# Substitutions in a minibinder against a bacterial cupin

The target is a bacterial cupin: MALSFADCAADPRESGMNEHDFEKQLKADGFQEIEHQKLDPRPGSKGRHRHHFEIRGLVISGTFVVRQSGEPVAYRSGQVFSVAEGELHDEWIEAEGAQVLVGRKFSEGRP

The starting minibinder is: VSRRERLLREAYRPDREVEKGPDAEAYAVLYDFYESLREVRKSKDPEIRRAYRKLSKDPRFRKLMKKLERIERKLGQ

This is the structural model for those sequences.
């Protein structure tokens, strides 16, 4: 049987990513900045926005919610989210707060 | 992407709402600023490119850019 990469509701492949492997993945993929963030709860929208860099993040603990073009998606421990350079998005942090590991990639170099 | 094209993509539209959360406007200004700098760096006009190279090497400018990045990262936290 061929491996299934998207056959479960929780997406088990994204669940269970650890920090060490995530950092290796970021470096291999050319991400230039890696930052650990401890985020206090912010349950309301901070406003739709975008950045001059691509973001890839790993939720270490708590719940981090991202809204891109559709319904918001909640990310929990071990799950990975991605935001393309220039992609409009919004985000908020649930009541338990969140710890995330964020990578940033500048496709044309820093300004 | 030219400055004009960027402005047209980011211009307010009659029925489009830029999300009005507390930081949305600040993010939009920063995005425009950074994209403008990239456009200047890649300008077809060599005098403009030369001027930017001089600016980009100025230590005061470099310090301001690093501070601005730090501020951007703290928005919405």
């Amino acid at each position: 049987m061929a491996l299934s990469f998207a056959d479960c509701a929780a997406d088990p492949r994204e669940s269970g990513m650890n920090e060490h492997d995530f950092e290796k993945q970021l470096k291999a993929d050319g991400f230039q900045e890696i930052e650990h963030q401890k985020l206090d709860p912010r349950p309301g929208s901070k406003g739709r926005h975008r950045h001059h860099f691509e973001i890839r993040g790993l939720v270490i603990s708590g719940t981090f919610v991202v809204r891109q073009s559709g319904e918001p998606v909640a990310y929990r421990s071990g799950q990975v989210f991605s935001v393309a350079e220039g992609e409009l998005h919004d985000e908020w942090i649930e009541a338990e707060g969140a710890q995330v590991l964020v990578g940033r990639k500048f496709s044309e170099g820093r300004p | 992407v030219s400055r004009r094209e960027r402005l047209l993509r980011e211009a307010y539209r009659p029925d489009r709402e830029v999300e009005k959360g507390p930081d949305a406007e600040a993010y939009a200004v920063l995005y425009d600023f950074y994209e403008s700098l990239r456009e200047v760096r890649k300008s077809k006009d060599p005098e403009i490119r030369r001027a930017y190279r001089k600016l980009s090497k100025d230590p005061r400018f470099r310090k301001l850019m690093k501070k601005l990045e730090r501020i951007e990262r703290k928005l919405g936290q």

All structures here are computer models, and every effect on binding is predicted from them rather than measured.

Trial 1. P22H/Y27L/Y31S is predicted to bind far more weakly than the starting design. Originally, binder Pro22 and Tyr27 rest against target Lys46, with Tyr27 also hydrogen-bonding to it and touching His49 and His51. Binder Tyr31 lies against target Arg50, His51, His52 and Gly86. The variant cannot be placed reliably, perhaps because both rings are gone, though the three effects cannot be separated. The starting design remains the template, the best design so far, on which each trial builds.

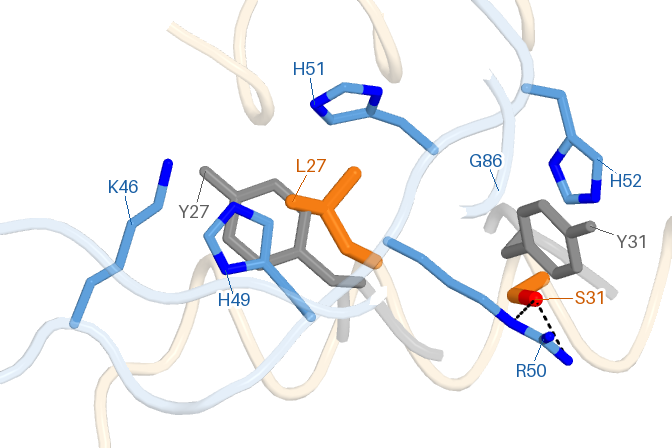
Y27L and Y31S near target Lys46, His49, Arg50 and His51, with old side chains gray, new ones orange and target residues blue. Only one of the repeated predictions is pictured each time, with dashes for its possible hydrogen bonds; the text goes by what most predictions agree on, which may be fewer bonds.

Trial 2. Y34N is expected to reduce affinity. Binder Tyr34, in helix 2, contacts target His52 and Pro111, whereas the asparagine variant has no dependable binding position. This template may need the ring's packing, and it keeps tyrosine.

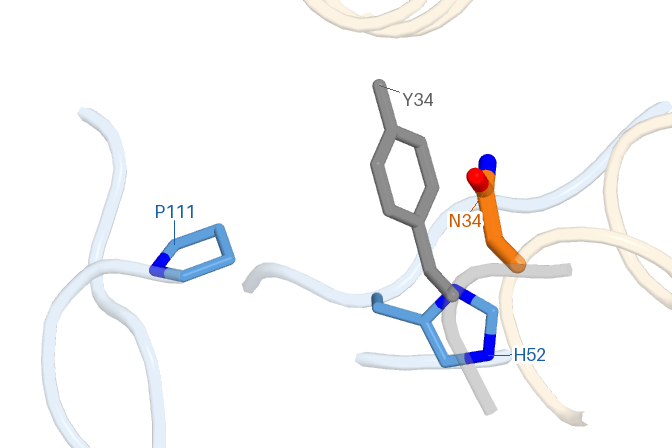
Y34N beside target His52 and Pro111.

Trial 3. R73K leaves predicted affinity about the same. In binder helix 4, lysine preserves arginine's salt bridge to target Glu33 and its packing against Arg104. Either positive side chain seems to serve, and the template retains Arg73.

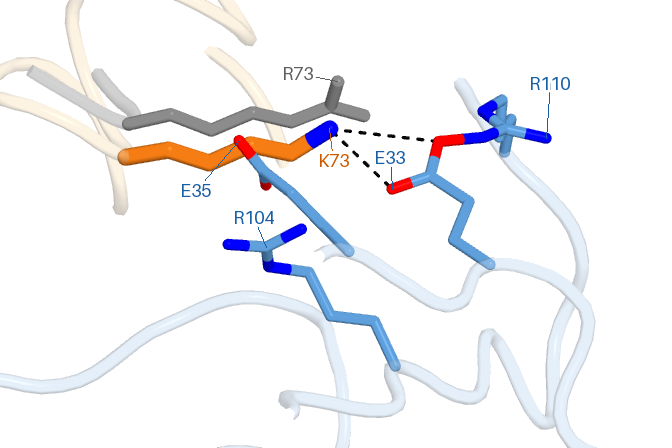
R73K with target Glu33, Arg104 and Arg110.

Trial 4. M65Y is predicted to bind more tightly. Binder Met65, in helix 4, has no lasting target contact, but tyrosine hydrogen-bonds to target His52 and lies against Arg110 and Pro111. The binder shifts, so that its Phe61 meets Pro111 as Tyr34 and Leu37 leave it, and its Glu69 gains a hydrogen bond to His52. A ring with a polar tip plausibly suits this mixed surface. M65Y enters the template.

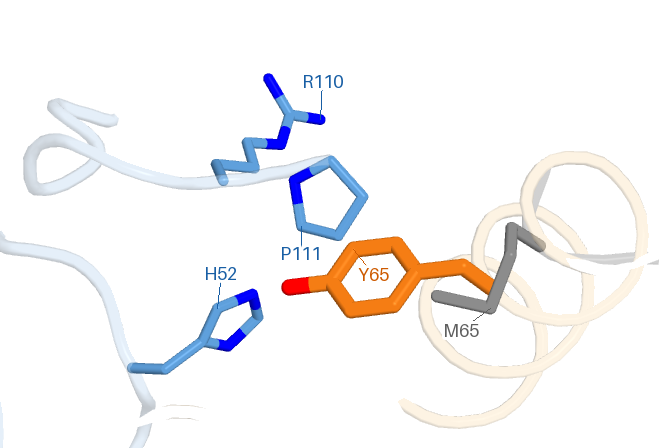
M65Y with target His52, Arg110 and Pro111.

Trial 5. E19Y/Y27R/E69D is strongly disfavored by the calculation. In the template, binder Glu19 and Glu69 form salt bridges with target Arg67 and Arg110, respectively, and Tyr27 bonds to target Lys46. No reliable complex emerges for the variant. Arginine near Lys46 could be repelled, but any of the substitutions may contribute, and none is kept.

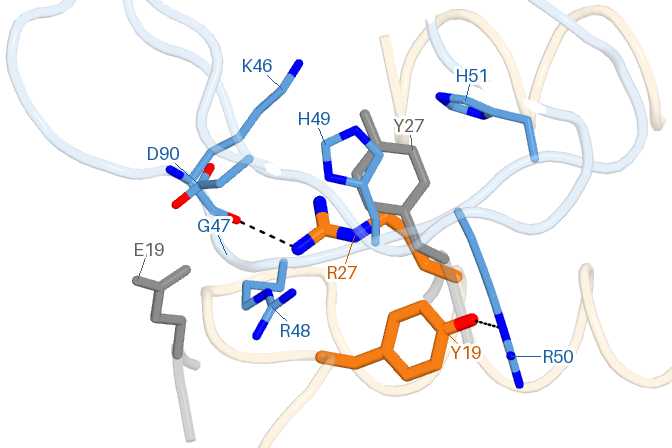
Y27R and E19Y near target Lys46, Arg48, His49 and Asp90.

Trial 6. With E69M, predicted affinity decreases. Binder Glu69, in helix 4, trades its hydrogen bond to target His52 and salt bridge to Arg110 for methionine packing against His52, Phe53 and Phe106. The nonpolar contact apparently fails to repay the lost polar interactions, so Glu69 stays.

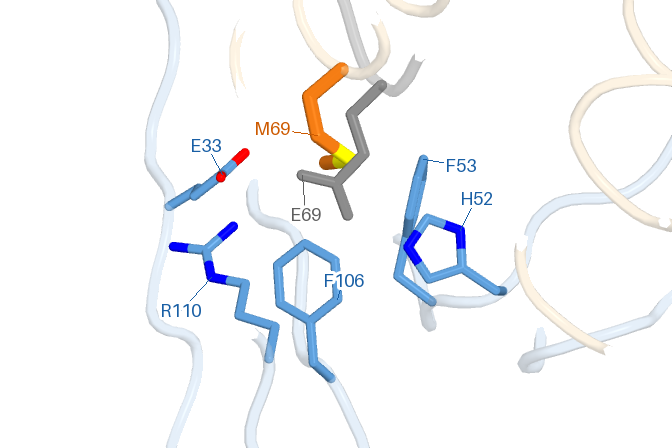
E69M among target His52, Phe53, Phe106 and Arg110.

Trial 7. The predicted effect of E69R is roughly neutral. Arginine gives up glutamate's partners but pairs with target Glu33 and touches Phe106, close to the positive Arg104 and Arg110. The binder moves, losing hydrogen bonds from its Tyr27 and Glu72 and gaining one from Gln77 to target Glu35. With both charges nearby on the target, gains may offset losses. The template is unchanged.

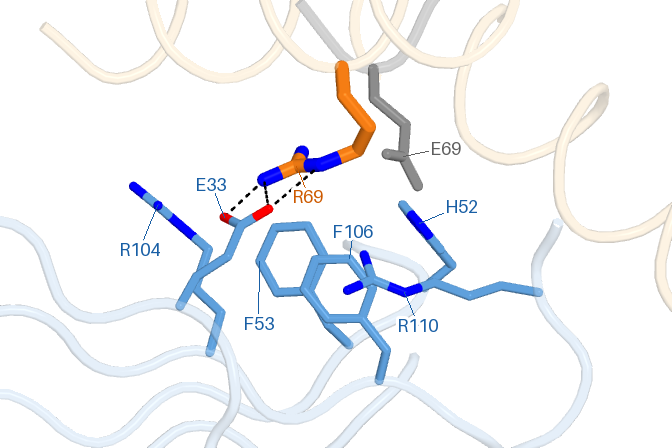
E69R among target Glu33, Arg104, Phe106 and Arg110.

Trial 8. R16Q makes little difference to predicted binding. Neither side chain at this binder loop position holds a steady target contact. Binder Ser56 gains contact with target Pro111 without evident benefit, and the substitution is not adopted.

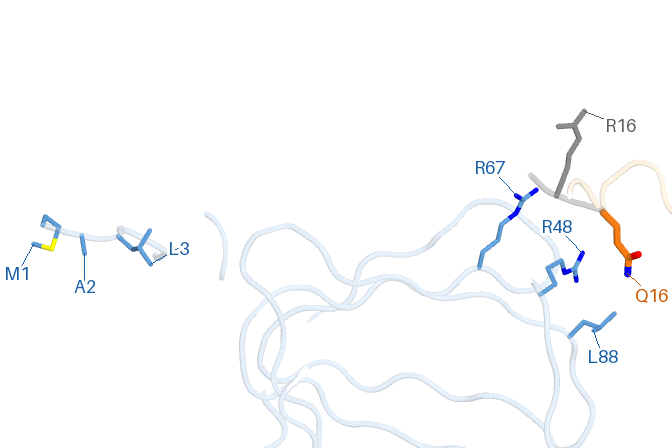
R16Q with target Arg48, Arg67 and Leu88.

Trial 9. R13G is neither favored nor disfavored by the calculation. This binder loop residue has no persistent target partner before or after, which probably explains why its side chain is dispensable. Arg13 remains.

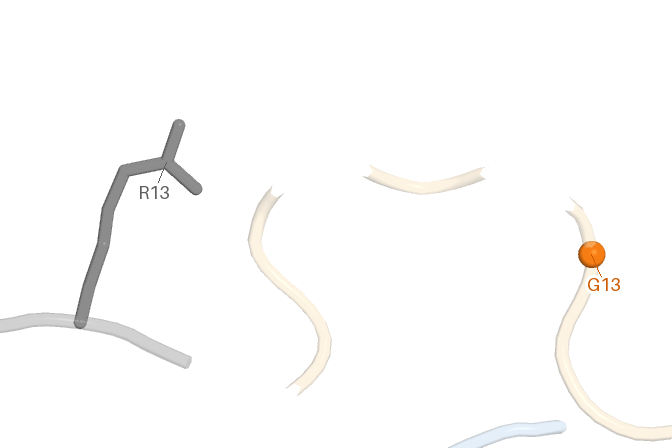
R13G, with the old binder laid onto the new pose and no target residue near enough to draw.

Trial 10. P14I is expected to reduce affinity greatly. Binder Pro14 hydrogen-bonds through its backbone to target Arg67, and the isoleucine variant finds no convincing placement. Proline restricts backbone motion and may hold this loop in shape, although the contact alone does not explain so large a loss. Proline is retained.

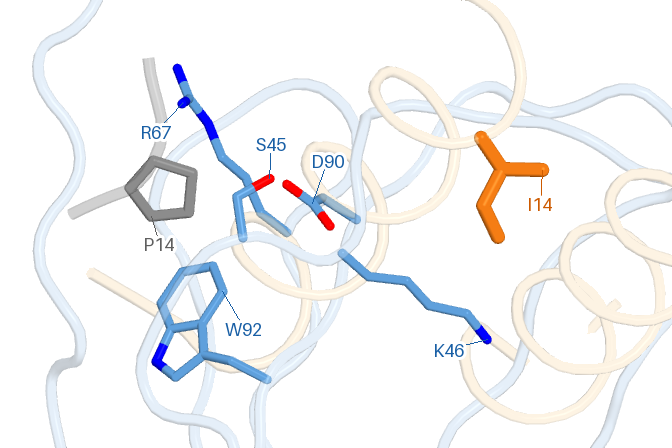
P14I laid onto the earlier design's pose, near target Arg67, Asp90 and Trp92.

Trial 11. For R41Y, the predicted effect is positive. Binder Arg41, in helix 2, bonds to the backbone of target Glu108 and touches Gly109; tyrosine rests against both. New hydrogen bonds join binder Arg38 to target Ser107 and binder Tyr52 to the Gly109 backbone. The flat ring may help seat this target loop. The template takes up R41Y.

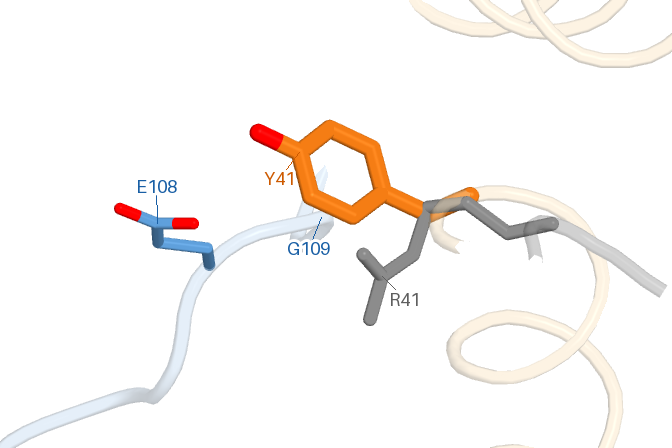
R41Y beside target Glu108 and Gly109.

Trial 12. E35V is expected to enhance affinity. Binder Glu35, in helix 2, sits near the similarly negative target Glu85, while valine makes no stable target contact. Relief of repulsion is the likely reason, and binder Tyr41 also gains a hydrogen bond to target Glu108. E35V is carried forward.

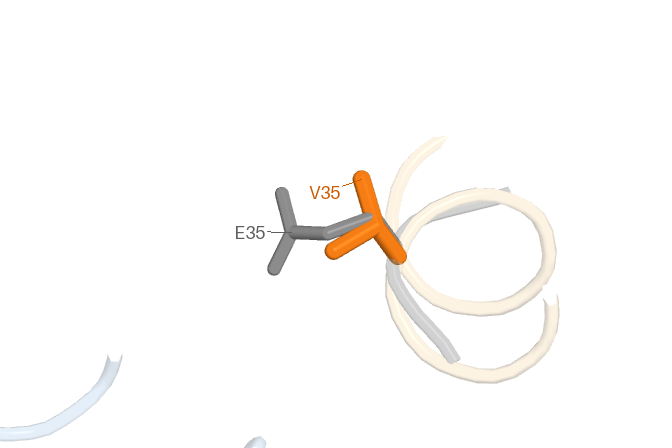
E35V, with no target residue close enough to show.

Trial 13. Predicted affinity decreases sharply with Y27F/Y41A/E72I. The substitutions remove the groups through which binder Tyr27, Tyr41 and Glu72 hydrogen-bond to target Lys46, Glu108 and His51, respectively, along with the Tyr41 ring. These losses may add up, but the modelled complex is too uncertain to show new contacts, and no single cause is isolated. The template stands.

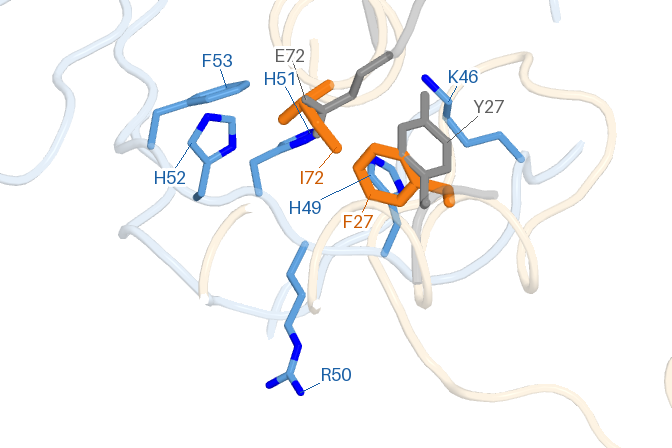
Y27F and E72I laid onto the earlier design's pose, near target Lys46, His51 and Phe53.

Trial 14. Y31D is predicted to bind much more weakly. Binder Tyr31, in helix 2, spans target Arg50, His51, His52 and Gly86, while aspartate reaches only Arg50, forming a salt bridge. The binder shifts, and its Tyr27 loses hold of target Lys46. A charge pair seems a poor replacement for broad aromatic packing here, and Tyr31 is kept.

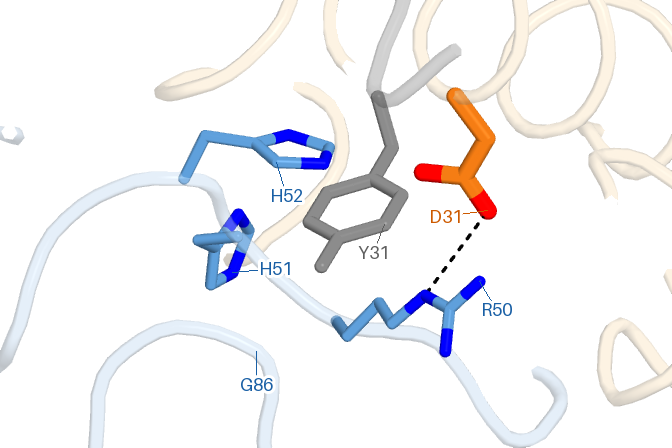
Y31D with target Arg50, His51, His52 and Gly86.

Trial 15. With Y34N/S36A/G76D, predicted affinity increases. At the end of binder helix 4, Asp76 forms salt bridges with target Lys46 and Arg104, replacing glycine's backbone bond to Arg42. Binder Asn34 keeps contact with target His52 and adds a hydrogen bond to it, as does Glu72, while Tyr65 loses its own. Binder position 36 has no steady partner either way. The salt bridges are a plausible cause, but no trial isolates them. Y34N was disfavored alone in an earlier template, so context may matter. All three join the template.

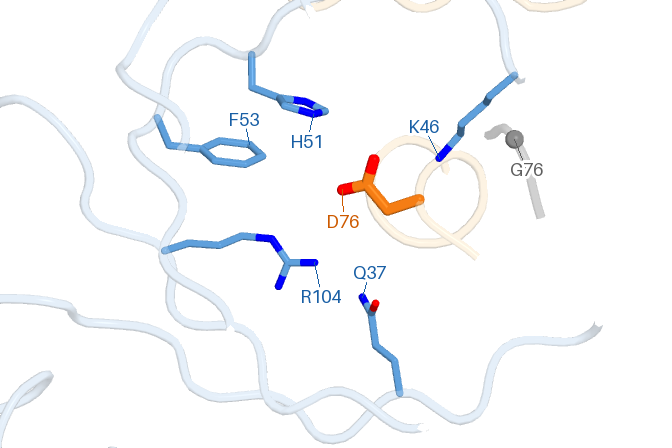
G76D near target Lys46 and Arg104, with the old binder laid onto the new pose.

Trial 16. The predicted effect of P22F/Y27L/E69D is negative. Binder Leu27 retains only target His49, losing Lys46 and His51, and Phe22 lacks proline's glancing contact with Lys46. Binder Asp69 preserves the salt bridge to target Arg110, but Asp76 loses its bridge to Arg104. Removing Tyr27 may matter most, though the combination cannot establish that. The set is dropped.

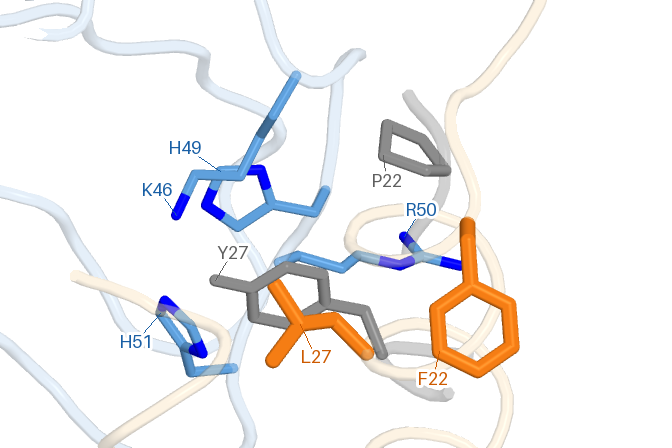
Y27L and P22F near target Lys46, His49 and His51.

Trial 17. Y65W is disfavored by the calculation. Both rings lie against target Pro111, but with tryptophan, binder Ser56 leaves Pro111 and binder Glu72 leaves target Phe53. Extra bulk may unsettle the packing, although binder Arg38 and Tyr41 gain contacts, so the explanation is incomplete. Tyr65 stays.

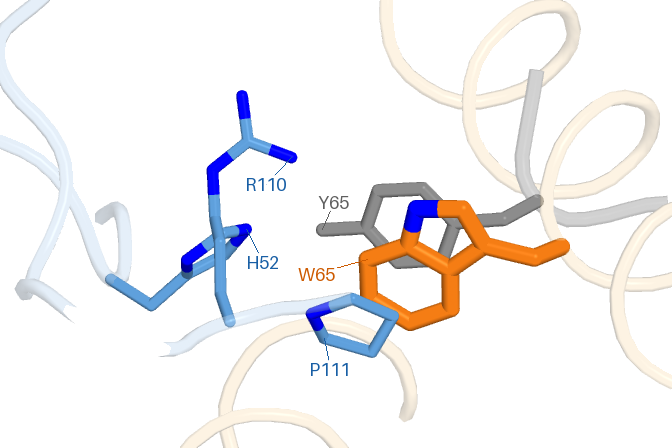
Y65W beside target His52, Arg110 and Pro111.

Trial 18. V18I is predicted to bind about as tightly as the template. Valine in this binder loop grazes target Ser45 and Asp90, and isoleucine brushes Gly47, Arg48 and Asp90. Such light contact probably gives an extra carbon little to do, and Val18 remains.

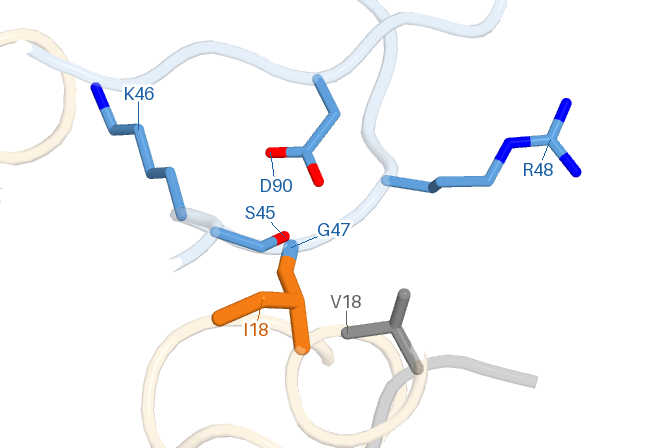
V18I near target Ser45, Gly47, Arg48 and Asp90, with the old binder laid onto the new pose.

The best design overall carries Y34N/E35V/S36A/R41Y/M65Y/G76D, has a confidently modelled interface and is predicted to bind far more tightly than the start: VSRRERLLREAYRPDREVEKGPDAEAYAVLYDFNVALREVYKSKDPEIRRAYRKLSKDPRFRKLYKKLERIERKLDQ

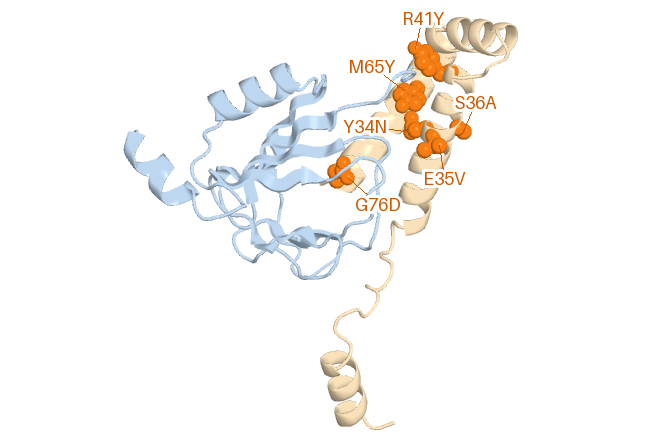
The final complex, with the target pale blue, the binder pale orange and side chains that differ from the start as orange spheres.

Against this target, the predictions favor tyrosines that cover two loops. Binder Tyr27 and Tyr31 engage the target stretch from Lys46 to His52, where Asn34 and Glu72 add hydrogen bonds. Binder Tyr41 and Tyr52 meet the target's Glu108–Gly109 segment, while Tyr65, Phe61, Leu37 and Ser56 gather around target Pro111.

They also favor matched charges: binder Arg38 with target Glu85, Glu69 with Arg110, Asp76 with Lys46 and Arg104, and arginine or lysine at 73 with Glu33. At binder position 35, neutral valine is preferred to glutamate. The calculations argue against aspartate at 31, methionine at 69, tryptophan at 65 and isoleucine in place of Pro14. They likewise disfavor every variant lacking Tyr27, although that residue is only ever changed alongside others.